The target was a putative polysaccharide deacetylase family protein from Desulfovibrionaceae: MENGTTTYEGWIYGIGEWQYSKISKLLKSAFPDVSYEYLDDNTGTVWISGPSPMFEEDEDNLLATFDLVADQIIESGKGVLLSKKWDNHGSVELKSYEFGSKTWTQKDFQLGA

The starting binder was an antibody Fv, numbered here sequentially along each chain: VH: QVQLVQSGAEVKKPGASVKVSCKASGYGTEYFYMHWVRQAPGQGLEYMGWIHPKSGVTNYAQKFQGRVTMTRDTSISTVYMEVRRLRSDDTAVYYCATRRFHRFVWGQGTLVTVSS VL: DIVMTQSPSSLSASVGDRVTITCRASQNVGSKLHWYQHEPGKAPKLLIYAASKLAGGVTSRFSGSGSGTDFTLTISTLQPEDFATYYCLQTKPPIYTFGGGTKVDIK

The two are predicted to dock like this:
Amino acid sequence: MENGTTTYEGWIYGIGEWQYSKISKLLKSAFPDVSYEYLDDNTGTVWISGPSPMFEEDEDNLLATFDLVADQIIESGKGVLLSKKWDNHGSVELKSYEFGSKTWTQKDFQLGA
Amino acid sequence: QVQLVQSGAEVKKPGASVKVSCKASGYGTEYFYMHWVRQAPGQGLEYMGWIHPKSGVTNYAQKFQGRVTMTRDTSISTVYMEVRRLRSDDTAVYYCATRRFHRFVWGQGTLVTVSS
Amino acid sequence: DIVMTQSPSSLSASVGDRVTITCRASQNVGSKLHWYQHEPGKAPKLLIYAASKLAGGVTSRFSGSGSGTDFTLTISTLQPEDFATYYCLQTKPPIYTFGGGTKVDIK
């Protein structure tokens, strides 16, 4: 398929089991592979990977989903999601989304540029 | 599961205002735009604008700019849409809606009848 | 605001017919154009998103094509459940716009 498909890969630490139970259905609707690794003190890490065709041409929902997830991150939590999208010339557009408690930021990756 | 419940039907005279409420239930609804759409009798769907419930930020379609105000009360998960200076051609069913992953969840609609 | 011109506004067709509906945007919307089936009193049902991608749970009789300003919804073999009103929706920020709708009636 020559339509660019955006894929995501990453993790977000600092999400409690209760918070994950509330958001897991939304995350699994947004991303094909989502898993949760319990750690200590009722907190853990969410792992995300794979293509997300349902966010194609729907950036508002992607960013709203990120806001919702960030609000669940404990104060010491952090995460990163990397997105990769092929353009029609064979190039790859890379972005990082860095998460913290109640916040996230976006940065473009520029390799060799 | 997201559900949207709207206030009841209203009958208004030209020149009056109407304020329709939309109560959302379901986890995380305040993070997503609440859209307002109307449908006049025998007409198509007409997009009016959106409000972001968590922040209160709004955007209105040009046709409604200056006559429509959207507000919210996050403590009761409710948004409001007010149309001022009503005209007979504002008679319509007004819907609040969320749109997630391109799919709509729609309120039951509020009939506003404007008659002289 | 982006104006969406949808045609035809109505059509009559028989079960088994191929139906084509078009939308034209007043500006380039890329692939931010989606197609919905609408029955009065219900939420619009997603058929096609991002111009050409078939929504999950939707029969492959529906297809979409186009990009930029000119878009087409096709129903390859009309079925009794397909008699409804169809809308295109453009979602280029900040304001959405519906097409005027196409009512598909039984002949």

The site was largely helical and rich in acidic residues. Target Leu26, Ala30, Met54, Ala64 and Leu68 offered nonpolar surface to heavy-chain aromatic rings, while target Glu56, Glu57, Asp58, Asp60 and Asp71 presented carboxylates. All structures and effects on binding described here are a prediction model's estimates, presumably reasonable but never measured.

## Round 1: heavy-chain Tyr33 to His

Mutating heavy-chain Tyr33 to His made the modelled interaction weaker. This CDR-H1 tyrosine had rested against target Asp60, and the smaller imidazole may have covered it less well, although the variant could not be placed reliably. The starting design remained the parent sequence.

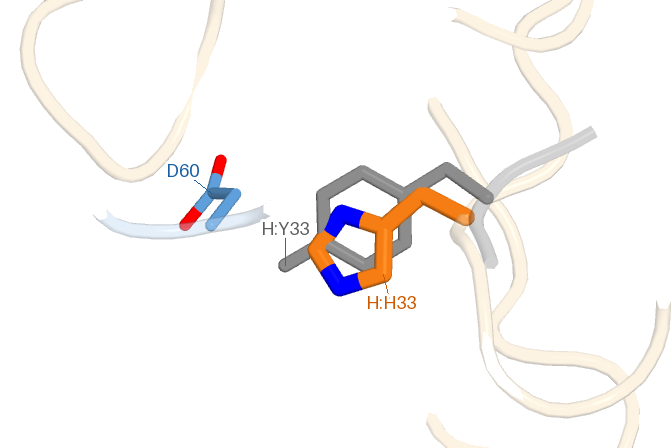
Heavy-chain Tyr33 to His beside target Asp60, with the old side chain gray, the new one orange and target residues blue. Dashes in these pictures mark polar contacts in a single prediction; the text counts only contacts that most of the models share.

## Round 2: heavy-chain Tyr33 to Pro

Changing heavy-chain Tyr33 to Pro was expected to give a much weaker binder. No dependable arrangement of the complex emerged. Besides removing the ring next to target Asp60, proline restricts the backbone and lacks an amide hydrogen, so it may have distorted the loop.

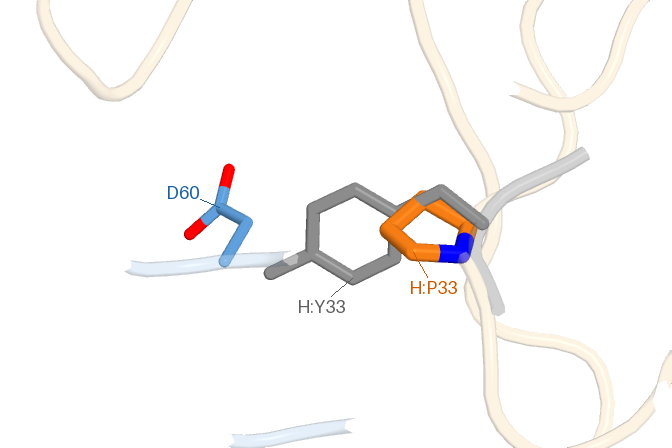
Heavy-chain Tyr33 to Pro beside target Asp60.

## Round 3: heavy-chain Phe32 to His

With heavy-chain Phe32 mutated to His, the modelled interaction became far weaker. The phenyl ring had lain against target Asn61 and Ala64. A polar ring probably suited that patch poorly, but the variant's position was too uncertain to confirm this.

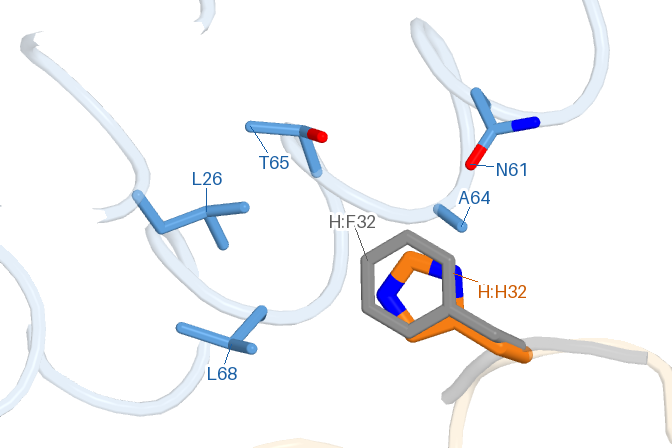
Heavy-chain Phe32 to His, overlaid on the parent pose near target Leu26, Asn61 and Ala64.

## Round 4: heavy-chain Phe32 to Leu, light-chain Ser31 to Trp

Pairing heavy-chain Phe32 to Leu with light-chain Ser31 to Trp greatly weakened the modelled interaction and left its geometry unresolved. Leucine gave up the flat ring at target Asn61 and Ala64, while tryptophan added bulk where serine had touched target Glu57. Either could have been responsible.

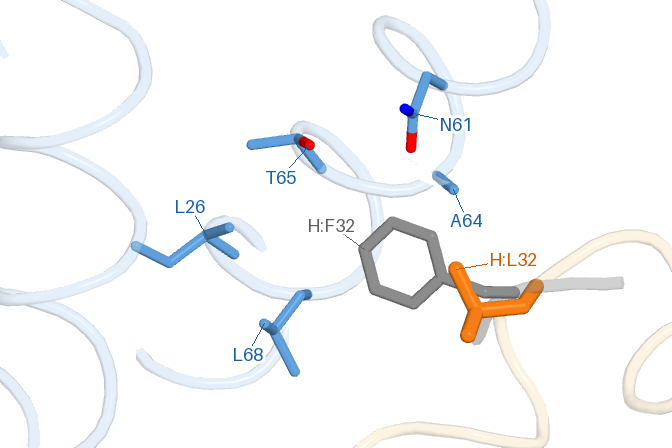
Heavy-chain Phe32 to Leu near target Leu26, Asn61 and Ala64.

## Round 5: light-chain Tyr49 to Glu

A much weaker binder was expected from mutating light-chain Tyr49 to Glu. This framework tyrosine had leaned on target Met54. The variant had no trustworthy placement, but lost packing and repulsion from target Glu56 and Glu57 were plausible causes.

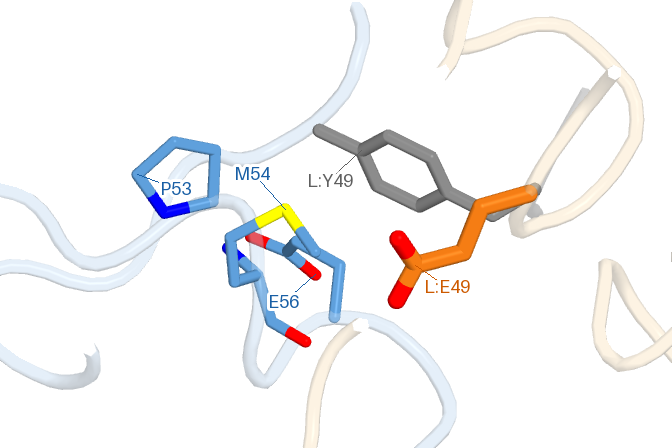
Light-chain Tyr49 to Glu, overlaid on the parent pose near target Pro53, Met54 and Glu56.

## Round 6: heavy-chain Arg99 to Tyr

Mutating heavy-chain Arg99 to Tyr made the modelled interaction stronger. This CDR-H3 position lost its salt bridge to target Asp58 but kept a backbone hydrogen bond to target Asn61. Heavy-chain Phe101 gained a backbone hydrogen bond to the same aspartate, suggesting that a loop adjustment offset the lost charge. The variant became the parent sequence.

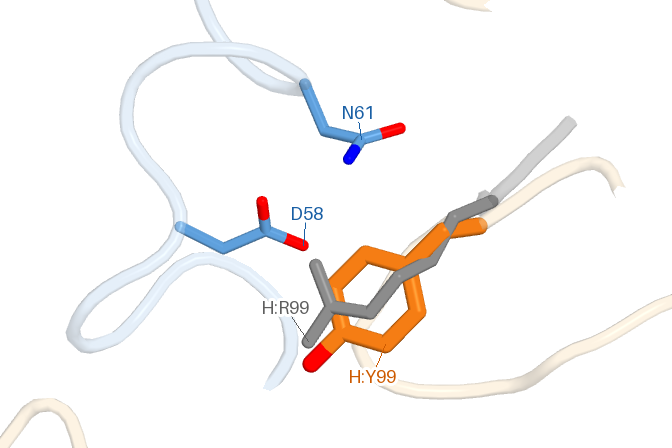
Heavy-chain Arg99 to Tyr with target Asp58 and Asn61.

## Round 7: light-chain Tyr49 to Arg

Changing light-chain Tyr49 to Arg left the modelled interaction about as strong as before. The tyrosine, which now lay against target Pro53, gave way to a salt bridge with target Glu56. Packing and charge pairing seemed to trade evenly, and the mutation was not kept.

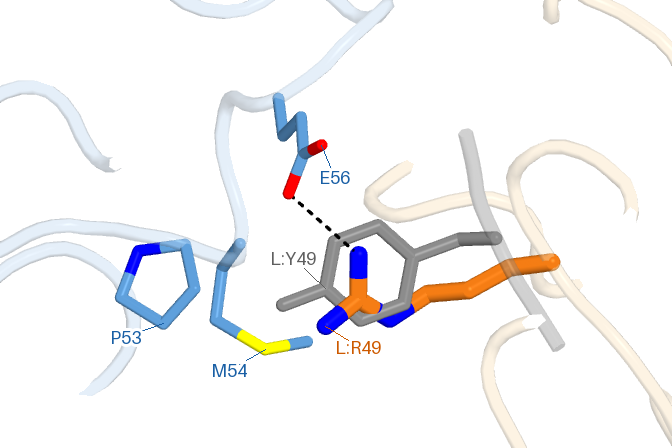
Light-chain Tyr49 to Arg with target Pro53, Met54 and Glu56.

## Round 8: heavy-chain Phe32 to Tyr and His102 to Pro

The variant combining heavy-chain Phe32 to Tyr and His102 to Pro was expected to be a far weaker binder. Its docking was uncertain. The phenylalanine had contacted target Leu26, Asn61 and Ala64, perhaps leaving no room for a hydroxyl. The histidine had hydrogen-bonded to the backbone of target Met54 and Glu56, which a proline side chain cannot do. The two effects could not be separated.

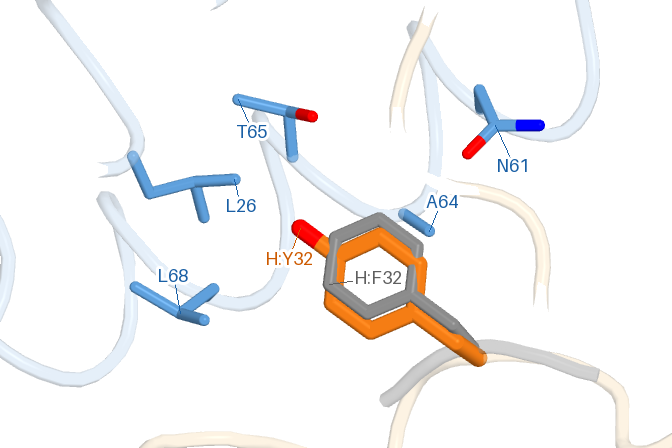
Heavy-chain Phe32 to Tyr, overlaid on the parent pose near target Leu26, Asn61 and Ala64.

## Round 9: heavy-chain Tyr27 to Leu

When heavy-chain Tyr27 was mutated to Leu, the modelled interaction weakened sharply. Tyrosine had both packed against target Lys22 and Ile23 and hydrogen-bonded to target Gln72. No clear binding mode was found for the variant, whose shorter, nonpolar side chain presumably could not fill both roles.

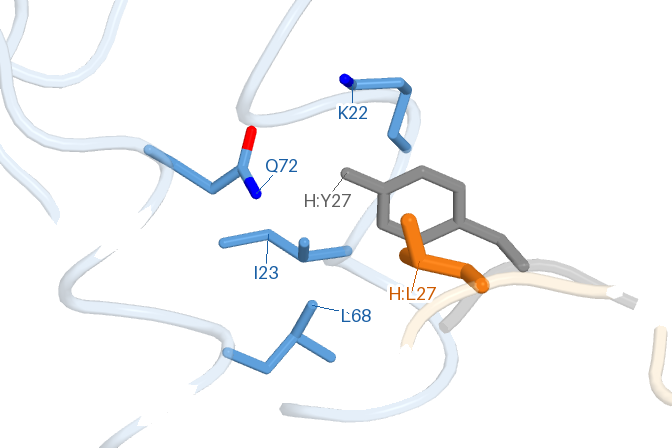
Heavy-chain Tyr27 to Leu with target Lys22, Ile23, Leu68 and Gln72.

## Round 10: light-chain Lys53 to Asn

Mutating light-chain Lys53 to Asn was expected to yield a much weaker binder. This CDR-L2 lysine had only grazed target Gly4 and Glu56, and the variant's placement was unreliable, so contacts did not explain the loss. Longer-range attraction to the acidic surface may have mattered.

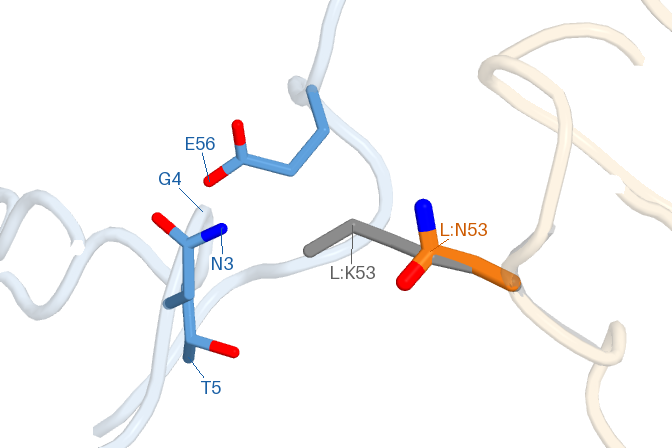
Light-chain Lys53 to Asn, overlaid on the parent pose near target Gly4 and Glu56.

## Round 11: light-chain Lys32 to Leu

The change of light-chain Lys32 to Leu made the modelled interaction far weaker, with no well-defined complex. The lysine had lain along target Glu57 and formed a salt bridge with it. Leucine offered hydrocarbon alone, probably a poor neighbour for that carboxylate.

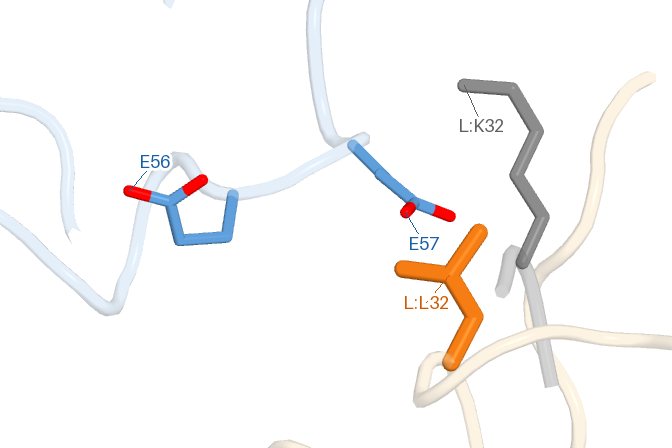
Light-chain Lys32 to Leu with target Glu56 and Glu57.

## Round 12: heavy-chain Arg100 to Lys

After heavy-chain Arg100 was mutated to Lys, the modelled interaction was essentially unchanged. Both long, positive side chains packed against target Asn61, suggesting that the guanidinium group was not specifically needed. The parent sequence kept arginine.

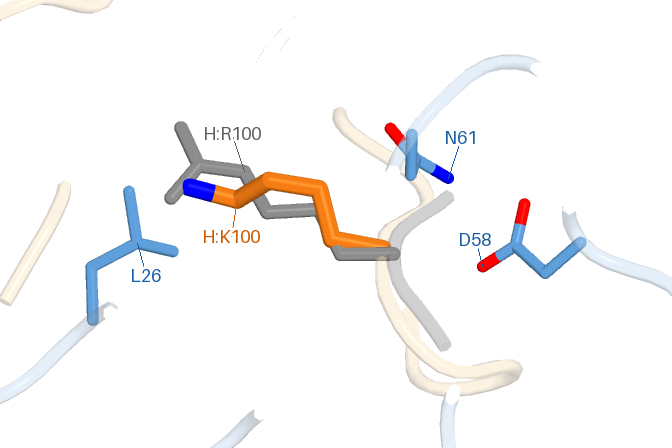
Heavy-chain Arg100 to Lys with target Leu26, Asp58 and Asn61.

## Round 13: heavy-chain His52 to Phe

Changing heavy-chain His52 to Phe gave a variant expected to be a much weaker binder. This CDR-H2 histidine had made no consistent contact with the target, and the variant's orientation was doubtful. Contacts offered no explanation, though an indirect effect on loop shape was possible.

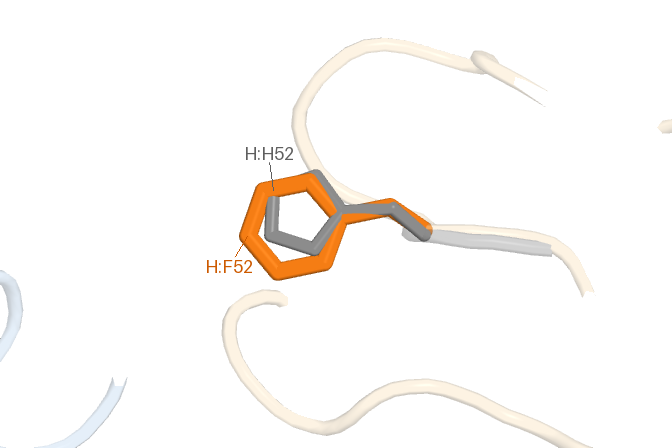
Heavy-chain His52 to Phe, overlaid on the parent pose, with no target residue close enough to draw.

## Round 14: heavy-chain His102 to Asn, light-chain Lys53 to Ser

Together, heavy-chain His102 to Asn and light-chain Lys53 to Ser made the modelled interaction much weaker and its geometry uncertain. Asparagine may have failed to reproduce histidine's packing against target Asp58 and its hydrogen bonds to the target backbone. Serine removed a positive charge near target Glu56. Neither mutation was tested alone.

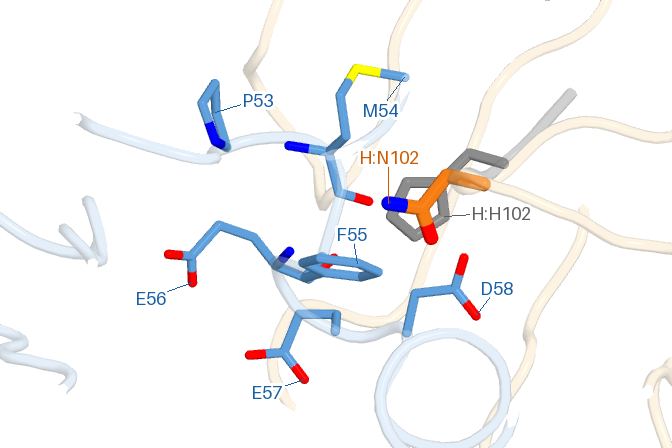
Heavy-chain His102 to Asn, overlaid on the parent pose beside target Pro53 through Asp58.

## Round 15: heavy-chain Tyr33 to Lys

Mutating heavy-chain Tyr33 to Lys was expected to give a stronger binder. Where tyrosine had simply rested against target Asp60, lysine formed a salt bridge. Its reach and dependable positive charge probably supplied what histidine and proline had not. Lys33 joined Tyr99 in the heavy chain of the parent sequence.

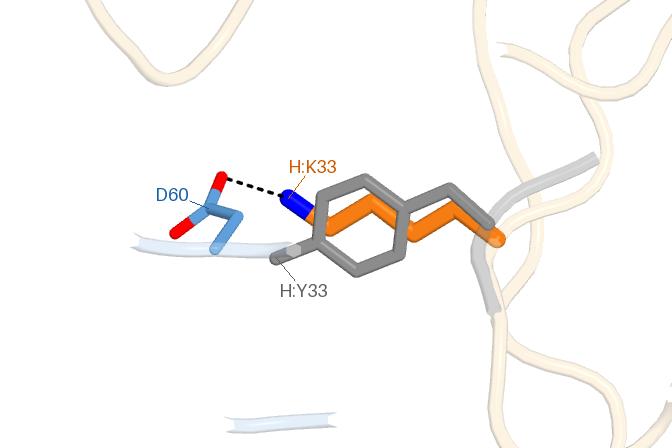
Heavy-chain Tyr33 to Lys beside target Asp60.

## Round 16: heavy-chain Tyr31 to Asp, light-chain Lys53 to Thr

Combining heavy-chain Tyr31 to Asp with light-chain Lys53 to Thr severely weakened the modelled interaction, and no convincing complex formed. The tyrosine had covered target Asp67, Leu68 and Asp71, hydrogen-bonding to the last, so aspartate probably faced repulsion. Threonine removed the lysine that now formed a salt bridge with target Glu56. Both may have contributed.

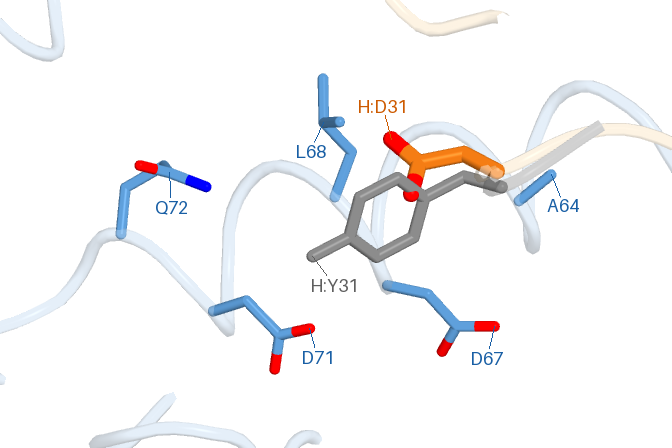
Heavy-chain Tyr31 to Asp, overlaid on the parent pose near target Asp67, Leu68 and Asp71.

## Round 17: light-chain Ser31 to Asn

With light-chain Ser31 mutated to Asn, the Fv was expected to be a far weaker binder. Both residues touched target Glu57, but heavy-chain Phe101 lost its contact with target Leu26. The larger side chain may have shifted the interface, although the local contacts did not account for so large an effect.

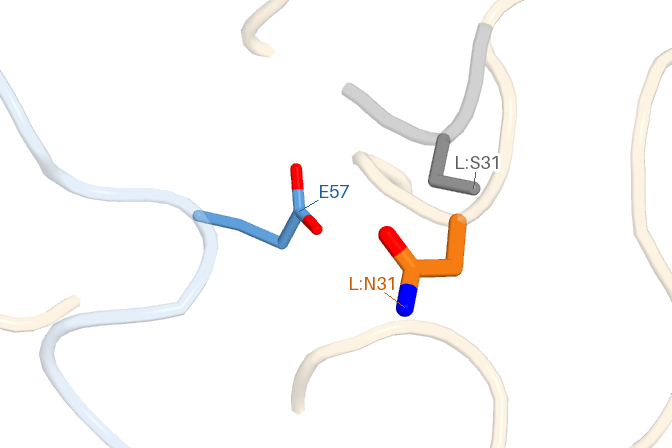
Light-chain Ser31 to Asn beside target Glu57.

## Round 18: heavy-chain Tyr99 to Lys, light-chain Tyr49 to Arg

Pairing heavy-chain Tyr99 to Lys with light-chain Tyr49 to Arg made the modelled interaction much stronger, and both were kept. The lysine formed a salt bridge with target Asp58 and a hydrogen bond with target Asn61. The arginine replaced packing against target Pro53 with a salt bridge to target Glu57.

Elsewhere, heavy-chain Tyr27 gained packing against target Trp18 and Gln72, as did heavy-chain Lys33 against target Asp60. Heavy-chain Arg100 lost contact with target Asn61, and heavy-chain Phe101 lost both its contact with target Phe55 and its backbone bond to target Asp58. Better charge matching plausibly outweighed these losses. The arginine alone had been neutral in round 7, but in a different parent sequence, so neither mutation could take sole credit.

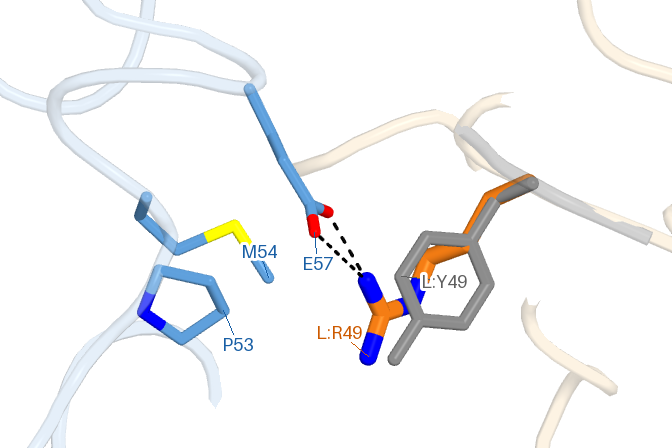
Light-chain Tyr49 to Arg near target Pro53, Met54 and Glu57, with the old binder overlaid on the new pose.

## What the target wanted

The best design came from round 18 and was expected to be a far stronger binder than the start. Its net mutations were heavy-chain Tyr33 to Lys, heavy-chain Arg99 to Lys (by way of Tyr) and light-chain Tyr49 to Arg.

Its sequence was: VH: QVQLVQSGAEVKKPGASVKVSCKASGYGTEYFKMHWVRQAPGQGLEYMGWIHPKSGVTNYAQKFQGRVTMTRDTSISTVYMEVRRLRSDDTAVYYCATKRFHRFVWGQGTLVTVSS VL: DIVMTQSPSSLSASVGDRVTITCRASQNVGSKLHWYQHEPGKAPKLLIRAASKLAGGVTSRFSGSGSGTDFTLTISTLQPEDFATYYCLQTKPPIYTFGGGTKVDIK

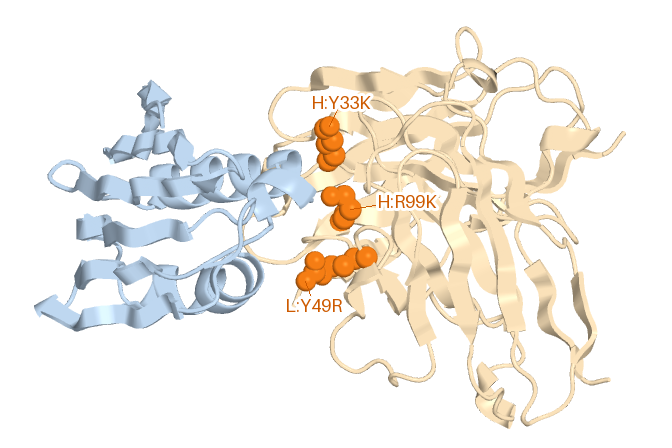
The final complex, with the target pale blue, the binder pale orange and side chains that differ from the start as orange spheres.

The predictions favored long, positive side chains facing the target's carboxylates. Heavy-chain Lys33, Lys54 and Lys99 paired with target Asp60, Asp71 and Asp58, respectively. Light-chain Arg49 and Lys53 shared target Glu57, and light-chain Lys32 reached the backbone of target Glu56. Charge alone did not guarantee a gain, since tyrosine had outperformed arginine at heavy-chain position 99.

They also favored keeping the heavy-chain rings: Tyr27 and Tyr31 for combined packing and hydrogen bonding, Phe32 and the unvaried Phe101 for the surface around target Leu26, and His102 for bonding to the target backbone. The evidence for heavy-chain Tyr31 and His102 came only from contacts and paired mutations.

The predictions argued against acidic residues facing this site, prolines in the contacting loops, and removal of light-chain Lys32 or Lys53. They also disfavored enlarging light-chain Ser31 and putting phenylalanine at heavy-chain position 52, two places where sparse contacts gave little warning of the cost.